The target is the phage gp6-like head-tail connector protein from Lactobacillus.

Target sequence: MTLDELKTQLLQELNLDDTEENQSTLNALVEDSLSFVKDSVDSKADTEEMLQDGMFVRAVKTLATQMFYDRTLANGTSIGLRMMLSHLKGKVGSNGWLR

Starting antibody Fv, numbered sequentially along each chain: VH: QVQLVQSGAEVKKPGASVKVSCKASGYTFTSYAISWVRQAPGQGLEWMGVINGDGNAYYAQKLQGRVTMTTDTSTSTAYMELRSLRSDDTAVYYCARLKAPILDVWGQGTTVTVSS VL: DIQMTQSPSSLSASVGDRVTITCRASEDVSIFLSWYQQKPGKAPKLLIYAADKLQTGVPSRFSGSGSGTDFTLTISSLQPEDFATYYCQQNDKRQTFGQGTKLEIK

Folding the sequences together gives this model.
Amino acid sequence: MTLDELKTQLLQELNLDDTEENQSTLNALVEDSLSFVKDSVDSKADTEEMLQDGMFVRAVKTLATQMFYDRTLANGTSIGLRMMLSHLKGKVGSNGWLR
Amino acid sequence: QVQLVQSGAEVKKPGASVKVSCKASGYTFTSYAISWVRQAPGQGLEWMGVINGDGNAYYAQKLQGRVTMTTDTSTSTAYMELRSLRSDDTAVYYCARLKAPILDVWGQGTTVTVSS
Amino acid sequence: DIQMTQSPSSLSASVGDRVTITCRASEDVSIFLSWYQQKPGKAPKLLIYAADKLQTGVPSRFSGSGSGTDFTLTISSLQPEDFATYYCQQNDKRQTFGQGTKLEIK
């Protein structure tokens, strides 16, 4: 999927009012979460290639959702996110993502 | 372009309260949290707490019960109030934008001096 | 709160030296670790985030490594402007800082 498709899907999944404020906030958090999850796994990997992995997409959505409801992350990242990051790191070979 | 501008220096007596303001500009205030960090003279950075743009806050365990953080979204301003001041609360108080998980933009600092 | 311990508390080095500062968390913080530089009289400046990612505008002589509980900041070739105090900060659960490392240039 594309980044724009991910943003659209998450807005719908969260059942948010389709306001300019909600779109602007969620889009920024998706971009930030994508950068963070990608950097946690393999910062040099191709983003479009990583977006084809269902668990990568779920990790980005999970982090963005958590930040949407709590920008502080004061209670830490979810156990599910940590498990997904660990699994995704297992897909990084000696030559990078899925190599 | 992103800026956090803090209120001016304060001198307080023990037992008083202080409220420091932090005015944000150059971004959508409610999209990011604000952290508060203090630094006593010659000492390290001490995290005090964090507040969402919608007013939900979490405080450092050491300060729980003495600190209140609030926001005013109409003025894009965060506030930190520290009550029952003691001399060891003398510090520079910083606000910083939390672009979770990083503190990417910092205010200039507010010196609070607590002396009898 | 998660405790962050930096080592050493201070060090002296010469221009051109390779400098290493370590940070240890009391519990696993994954990669949620940042490094800050603070010069006297100024607010801290973000150097490294996500354990090893260089913030925009930070010179490439700075690098970070580690995950879990043990983290390292490295300056590959020390410059005169690198005289400062360096702090690690965990941002996994609440946000706590290490006590700082004061870097003095000989």

All structures and outcomes here are computational predictions, and none comes from an assay.

The first variant puts serine in place of VH Thr30, in CDR-H1, and scores level with the starting design, which remains the current lead. Either residue hydrogen-bonds to target Arg71 through its backbone, so the threonine methyl group appears dispensable.

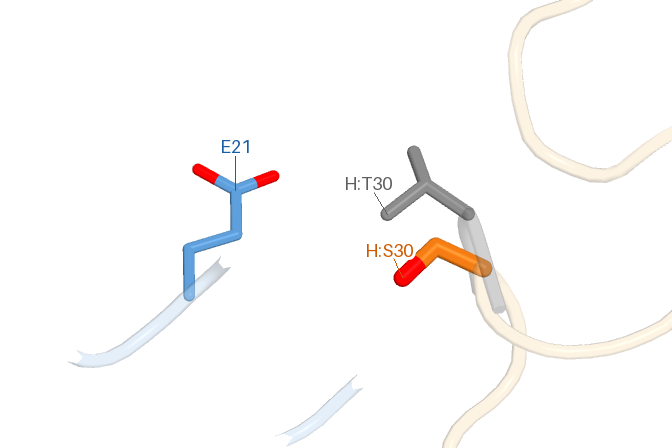
Serine (orange) in place of VH Thr30 (gray), with target Glu21 in blue. Each close-up shows one of several predicted models, with close polar atoms joined by dashes; only those that persist from model to model count as bonds in the text.

With lysine in place of VH Leu98 and aspartate in place of VH Ala100, both in CDR-H3, the design ranks lower. In the current lead, VH Leu98 rests against target Thr72, and VH Ala100 against target Met67 and Leu73. The variant cannot be placed reliably on the target. Burying charges on this largely nonpolar surface is a plausible cost, though neither substitution is tested alone.

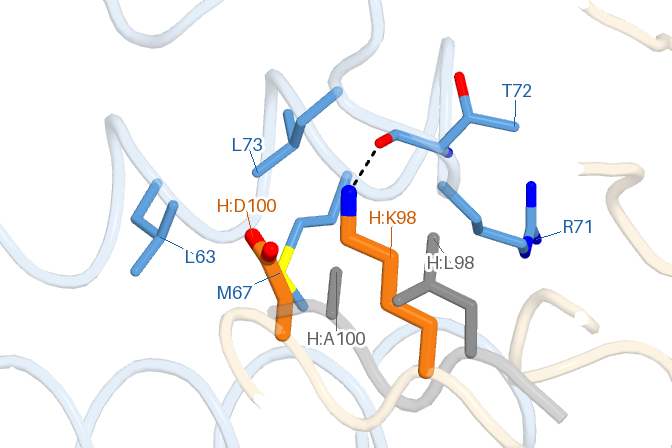
Lysine in place of VH Leu98 and aspartate in place of VH Ala100, with target Met67, Thr72 and Leu73.

Next come aspartate in place of VH Thr30 and glutamine in place of VH Leu98, and predicted affinity decreases. The binding arrangement is again uncertain. A polar amide may be a poor replacement for leucine against target Thr72, but the new aspartate could also be responsible.

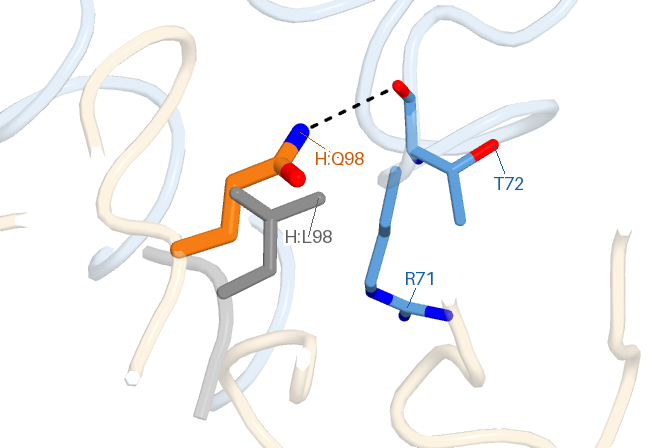
Glutamine in place of VH Leu98, with target Arg71 and Thr72.

Arginine in place of VL Lys53, in CDR-L2, leaves the ranking about where it was and is not kept. Lysine touches target Asp39 and Ser43 and hydrogen-bonds to the Asp39 backbone. Arginine retains only the packing against Asp39, suggesting that the other contacts add little here.

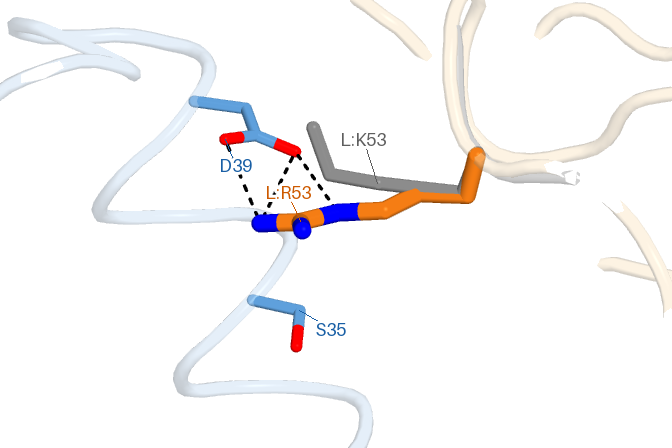
Arginine in place of VL Lys53, with the earlier binder overlaid on the new pose beside target Ser35 and Asp39.

Phenylalanine in place of VH Pro101, in CDR-H3, scores far above the starting design, and this variant becomes the current lead. Proline touches only target Phe36, whereas the phenyl ring also reaches Leu63, Leu73 and Thr77. VH Ala100 gives up its own contact with target Leu73. The likely explanation is that the larger ring fills a hydrophobic pocket between the target's helices and its loop, shielding nonpolar surface from water.

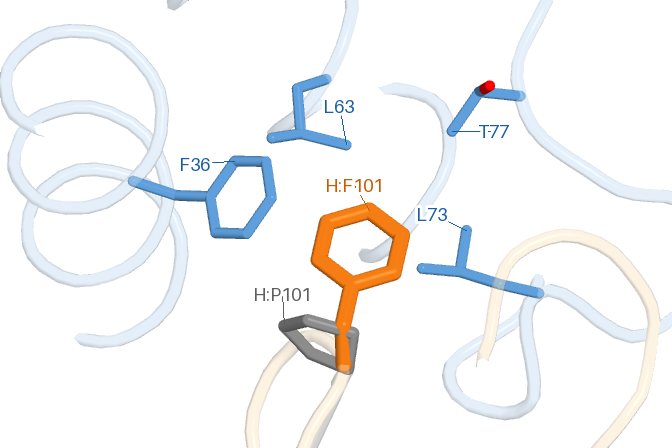
Phenylalanine in place of VH Pro101, with target Phe36, Leu63, Leu73 and Thr77.

Glutamate in place of VH Ser31, in CDR-H1, together with threonine in place of VH Asn52, in CDR-H2, is expected to hurt binding. Glutamate gains a hydrogen bond to target Ser24 but loses those to Thr25 and Arg71. Threonine hardly reaches the target loop, where asparagine bonded to Asp70 and the backbone of Arg71 and Thr72. VH Ala33 also loses contact there, so the pair probably loosens the hold on this loop.

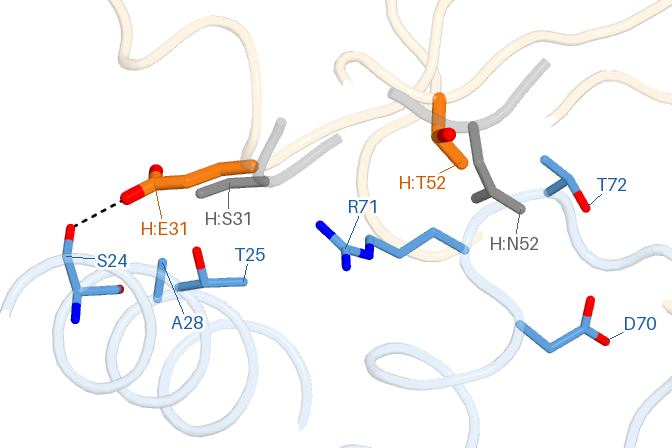
Glutamate in place of VH Ser31 and threonine in place of VH Asn52, with target Ser24, Thr25, Asp70, Arg71 and Thr72.

With valine in place of VL Ile31, in CDR-L1, predicted affinity is essentially unchanged, and isoleucine stays. Valine is one carbon shorter and only grazes target Phe36 and Ser40, which isoleucine lies against. That packing seems to be worth little.

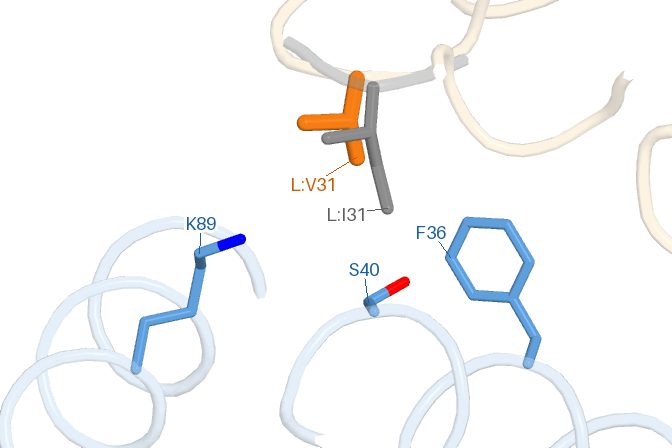
Valine in place of VL Ile31, with target Phe36, Ser40 and Lys89.

A variant with glutamine in place of VH Tyr32 (CDR-H1) and methionine in place of VH Tyr58 (CDR-H2) ranks far lower. Glutamine still hydrogen-bonds to target Asp32, and methionine still covers target Thr72 and Ala74. Nearby, however, VH Ser31 and Ala33 lose their contacts with target Arg71, which now forms a salt bridge with VH Asp54. One or both aromatic rings may brace the binding loops in a way that flexible side chains cannot.

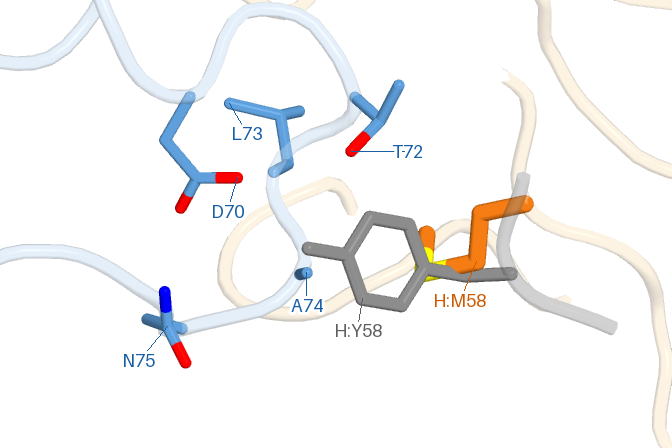
Methionine in place of VH Tyr58, with target Thr72, Ala74 and neighboring loop residues.

Serine in place of VH Ala33, in CDR-H1, scores below the current lead. Alanine sits against target Arg71 and Thr72, and serine adds hydrogen bonds to their backbone. Meanwhile, VH Ser31 loses its hold on target Thr25, and VH Asn52 its bond to target Asp70. A hydroxyl must shed water to enter an interface, and its new bonds may not repay both that cost and the disturbance to its neighbors.

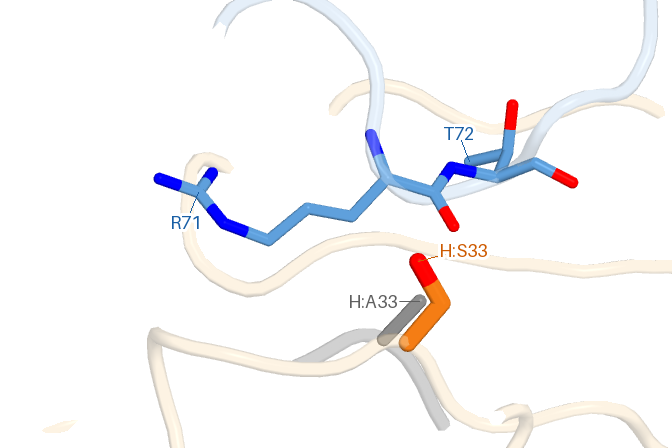
Serine in place of VH Ala33, with target Arg71 and Thr72.

With asparagine in place of VL Lys53, predicted affinity increases, and the variant becomes the current lead. Asparagine keeps both the packing against target Asp39 and the hydrogen bond to its backbone, while the framework residue VL Tyr49 now leans on Asp39 too. Since arginine made no difference here, a short neutral amide may fit more easily than either long, positively charged side chain.

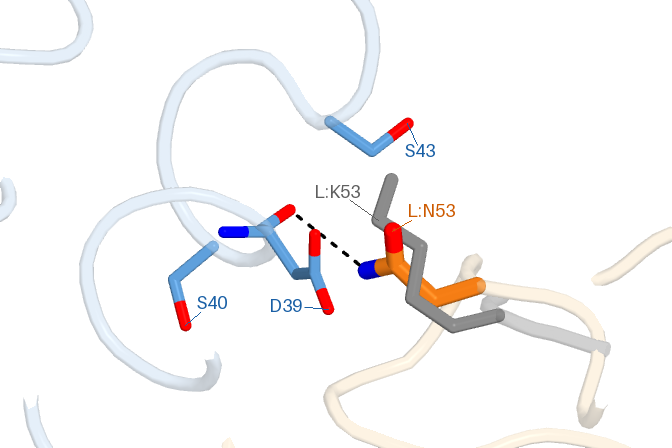
Asparagine in place of VL Lys53, with target Asp39, Ser40 and Ser43.

Combining aspartate in place of VH Leu98 with histidine in place of VH Lys99 gives a design that scores far below the current lead. No dependable model of the complex emerges, so only the old contacts offer clues. The pair removes a hydrophobic partner for target Thr72 and the lysine that forms a salt bridge with target Asp32. Histidine, shorter and mostly uncharged at neutral pH, is unlikely to reproduce that bridge.

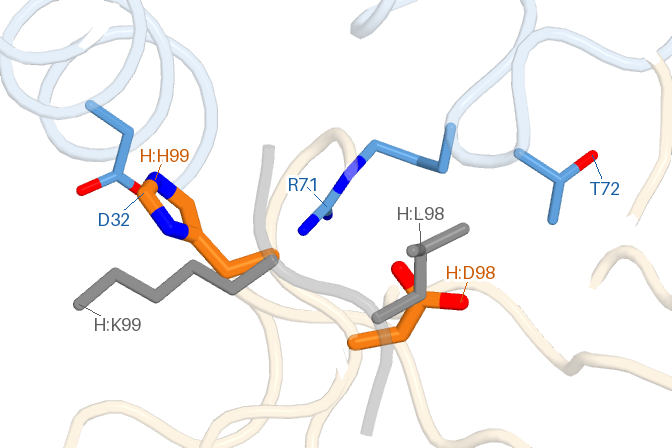
Aspartate in place of VH Leu98 and histidine in place of VH Lys99, with target Asp32, Arg71 and Thr72.

Tyrosine in place of VH Ser31, along with leucine in place of VL Ser30 in CDR-L1, is expected to help, and both join the current lead. Tyrosine lies across target Ser24, Thr25 and Ala28 while its backbone keeps the hydrogen bond to target Arg71. Leucine settles against target Arg82 and Leu85, where serine only brushed Arg82, and VL Asp28 gains a salt bridge to that arginine. Covering more helical surface probably explains the gain, although the share of each substitution is unknown.

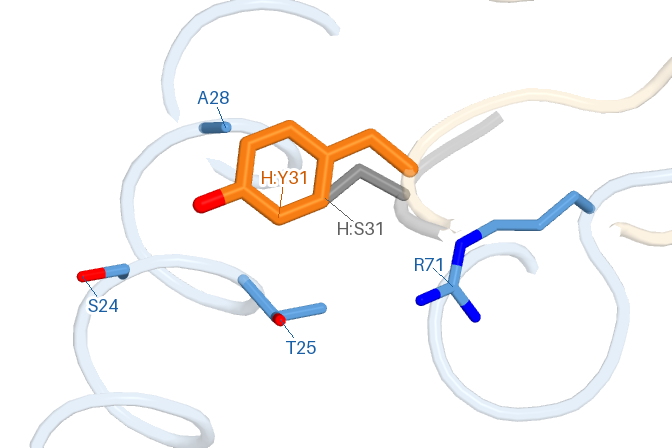
Tyrosine in place of VH Ser31, with target Ser24, Thr25, Ala28 and Arg71.

The next variant has tyrosine in place of VL Phe32 (CDR-L1) and phenylalanine in place of VL Arg94 (CDR-L3), and it ranks lower. Tyrosine preserves the contacts with target Phe36 and Thr77, but VL Ile31 and Ala50 lose touch with Phe36. The new phenylalanine meets target Ala74 without the hydrogen bonds that arginine made to its backbone. Either loss could account for the drop.

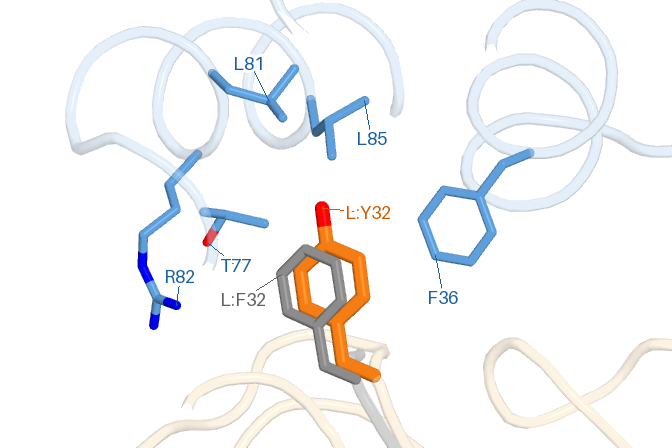
Tyrosine in place of VL Phe32, with target Phe36, Thr77, Leu81, Arg82 and Leu85.

Valine in place of VL Ile31, now tried on the updated lead, again scores about the same and is not adopted. It keeps the contact with target Ser40 and loses the one with Phe36. The repeated result suggests that this position tolerates a little trimming.

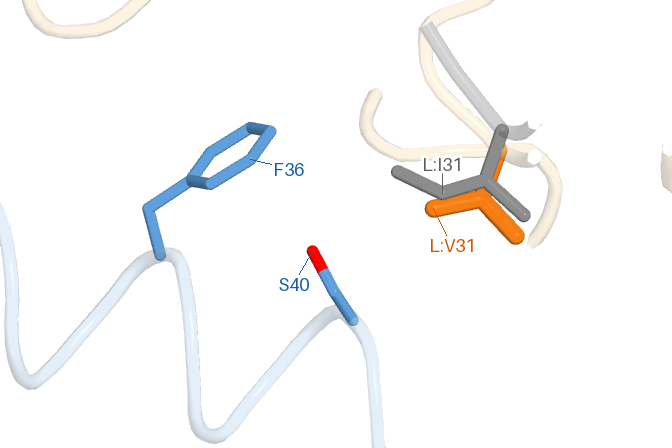
Valine in place of VL Ile31, with target Phe36 and Ser40.

Serine in place of VH Asn52 ranks alongside the current lead, which keeps its asparagine. Serine touches target Arg71 but lacks the hydrogen bonds to Asp70 and the loop backbone. The contacts do not explain why this costs so little. The result also cautions against blaming the earlier glutamate and threonine outcome on the loss of these bonds alone.

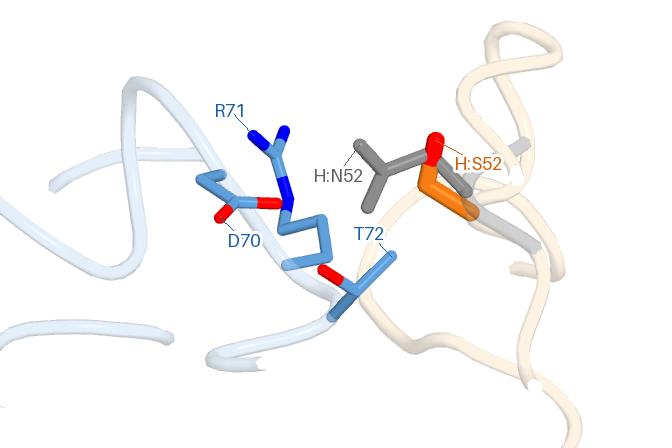
Serine in place of VH Asn52, with target Asp70, Arg71 and Thr72.

With tyrosine in place of VH Lys99, predicted affinity decreases. Tyrosine still lies against target Asp32, but offers a neutral hydrogen bond where lysine made a salt bridge. Because this substitution is made alone, it points to the positive charge as the useful feature.

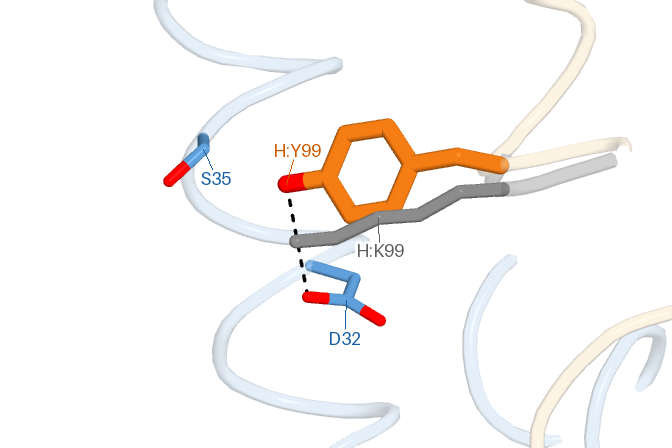
Tyrosine in place of VH Lys99, with target Asp32 and Ser35.

In CDR-L2, phenylalanine in place of VL Ala50 and glycine in place of VL Asp52 are together expected to hurt. The ring keeps alanine's contact with target Phe36 and extends to Asp39, but VL Ile31 loses its packing against the former and VL Asn53 against the latter. VL position 52 has no lasting target contact in either form. The ring may crowd its neighbors, or glycine may make the loop too flexible.

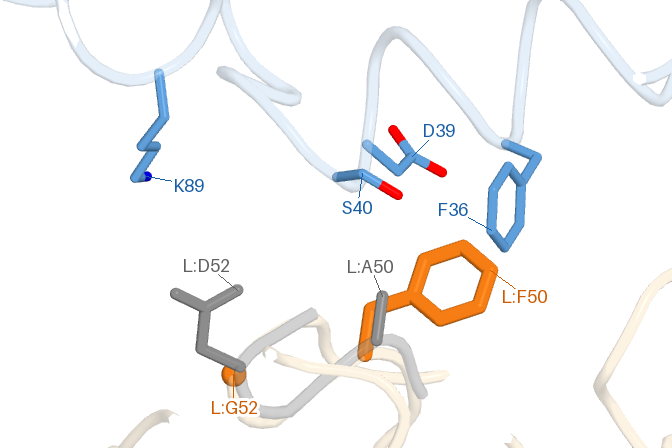
Phenylalanine in place of VL Ala50 and glycine in place of VL Asp52, with target Phe36, Asp39, Ser40 and Lys89.

Arginine in place of VH Val50, in CDR-H2, scores far below the current lead. Like valine, it touches target Thr72, and it adds hydrogen bonds to the backbone of Thr72 and Leu73. However, VH Tyr58 loses contact with that threonine, and VH Asn52 loses its bond to target Asp70. A long, charged side chain in a space suited to valine probably costs much more than its new bonds return.

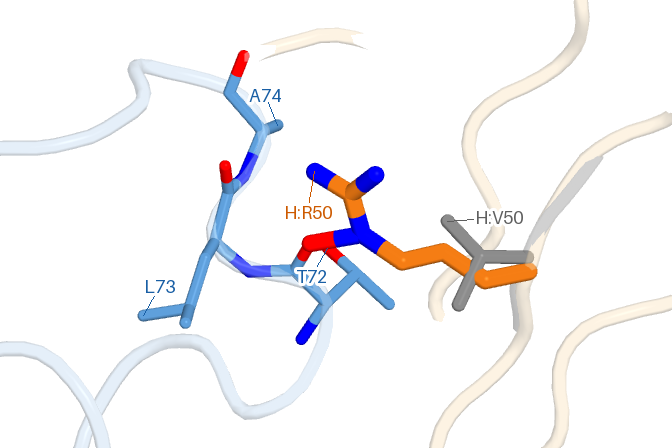
Arginine in place of VH Val50, with target Thr72, Leu73 and Ala74.

The best design overall ranks far higher than the start. It carries tyrosine in place of VH Ser31, phenylalanine in place of VH Pro101, leucine in place of VL Ser30 and asparagine in place of VL Lys53.

Final sequence: VH: QVQLVQSGAEVKKPGASVKVSCKASGYTFTYYAISWVRQAPGQGLEWMGVINGDGNAYYAQKLQGRVTMTTDTSTSTAYMELRSLRSDDTAVYYCARLKAFILDVWGQGTTVTVSS VL: DIQMTQSPSSLSASVGDRVTITCRASEDVLIFLSWYQQKPGKAPKLLIYAADNLQTGVPSRFSGSGSGTDFTLTISSLQPEDFATYYCQQNDKRQTFGQGTKLEIK

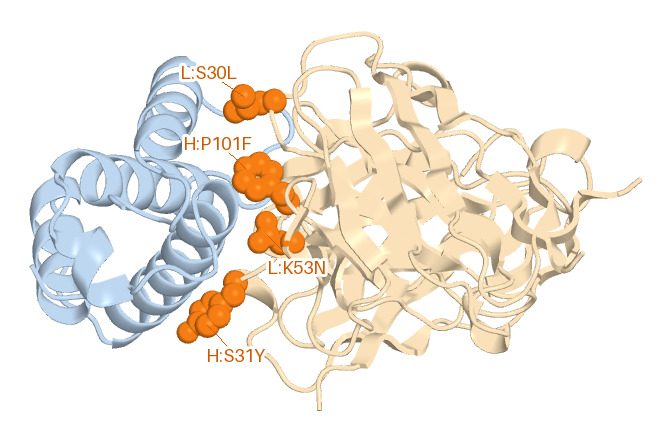
The final complex, with the target pale blue, the binder pale orange and the substituted side chains as orange spheres.

Against this target, the predictions most clearly favor a large hydrophobic ring at VH 101, reaching target Phe36, Leu63, Leu73 and Thr77. They also favor a positive charge at VH 99 opposite target Asp32, and a short neutral amide at VL 53 beside target Asp39. Tyrosine at VH 31 and leucine at VL 30 are favored as a pair, covering the helices around target Thr25 and Arg82.

Along the target loop from Arg71 to Ala74, the predictions prefer compact nonpolar side chains at VH 33 and VH 50. They also support keeping VH Tyr32, Tyr58 and Leu98 and VL Arg94, though that evidence comes only from paired substitutions. VH 30, VH 52 and VL 31 each tolerate a slightly smaller residue.

The changes to avoid, on these predictions, are polar or charged replacements for the nonpolar residues around target Thr72, loss of the salt bridge to target Asp32, and bulk that displaces neighboring contacts. An extra hydrogen bond is not by itself a sign of higher predicted affinity.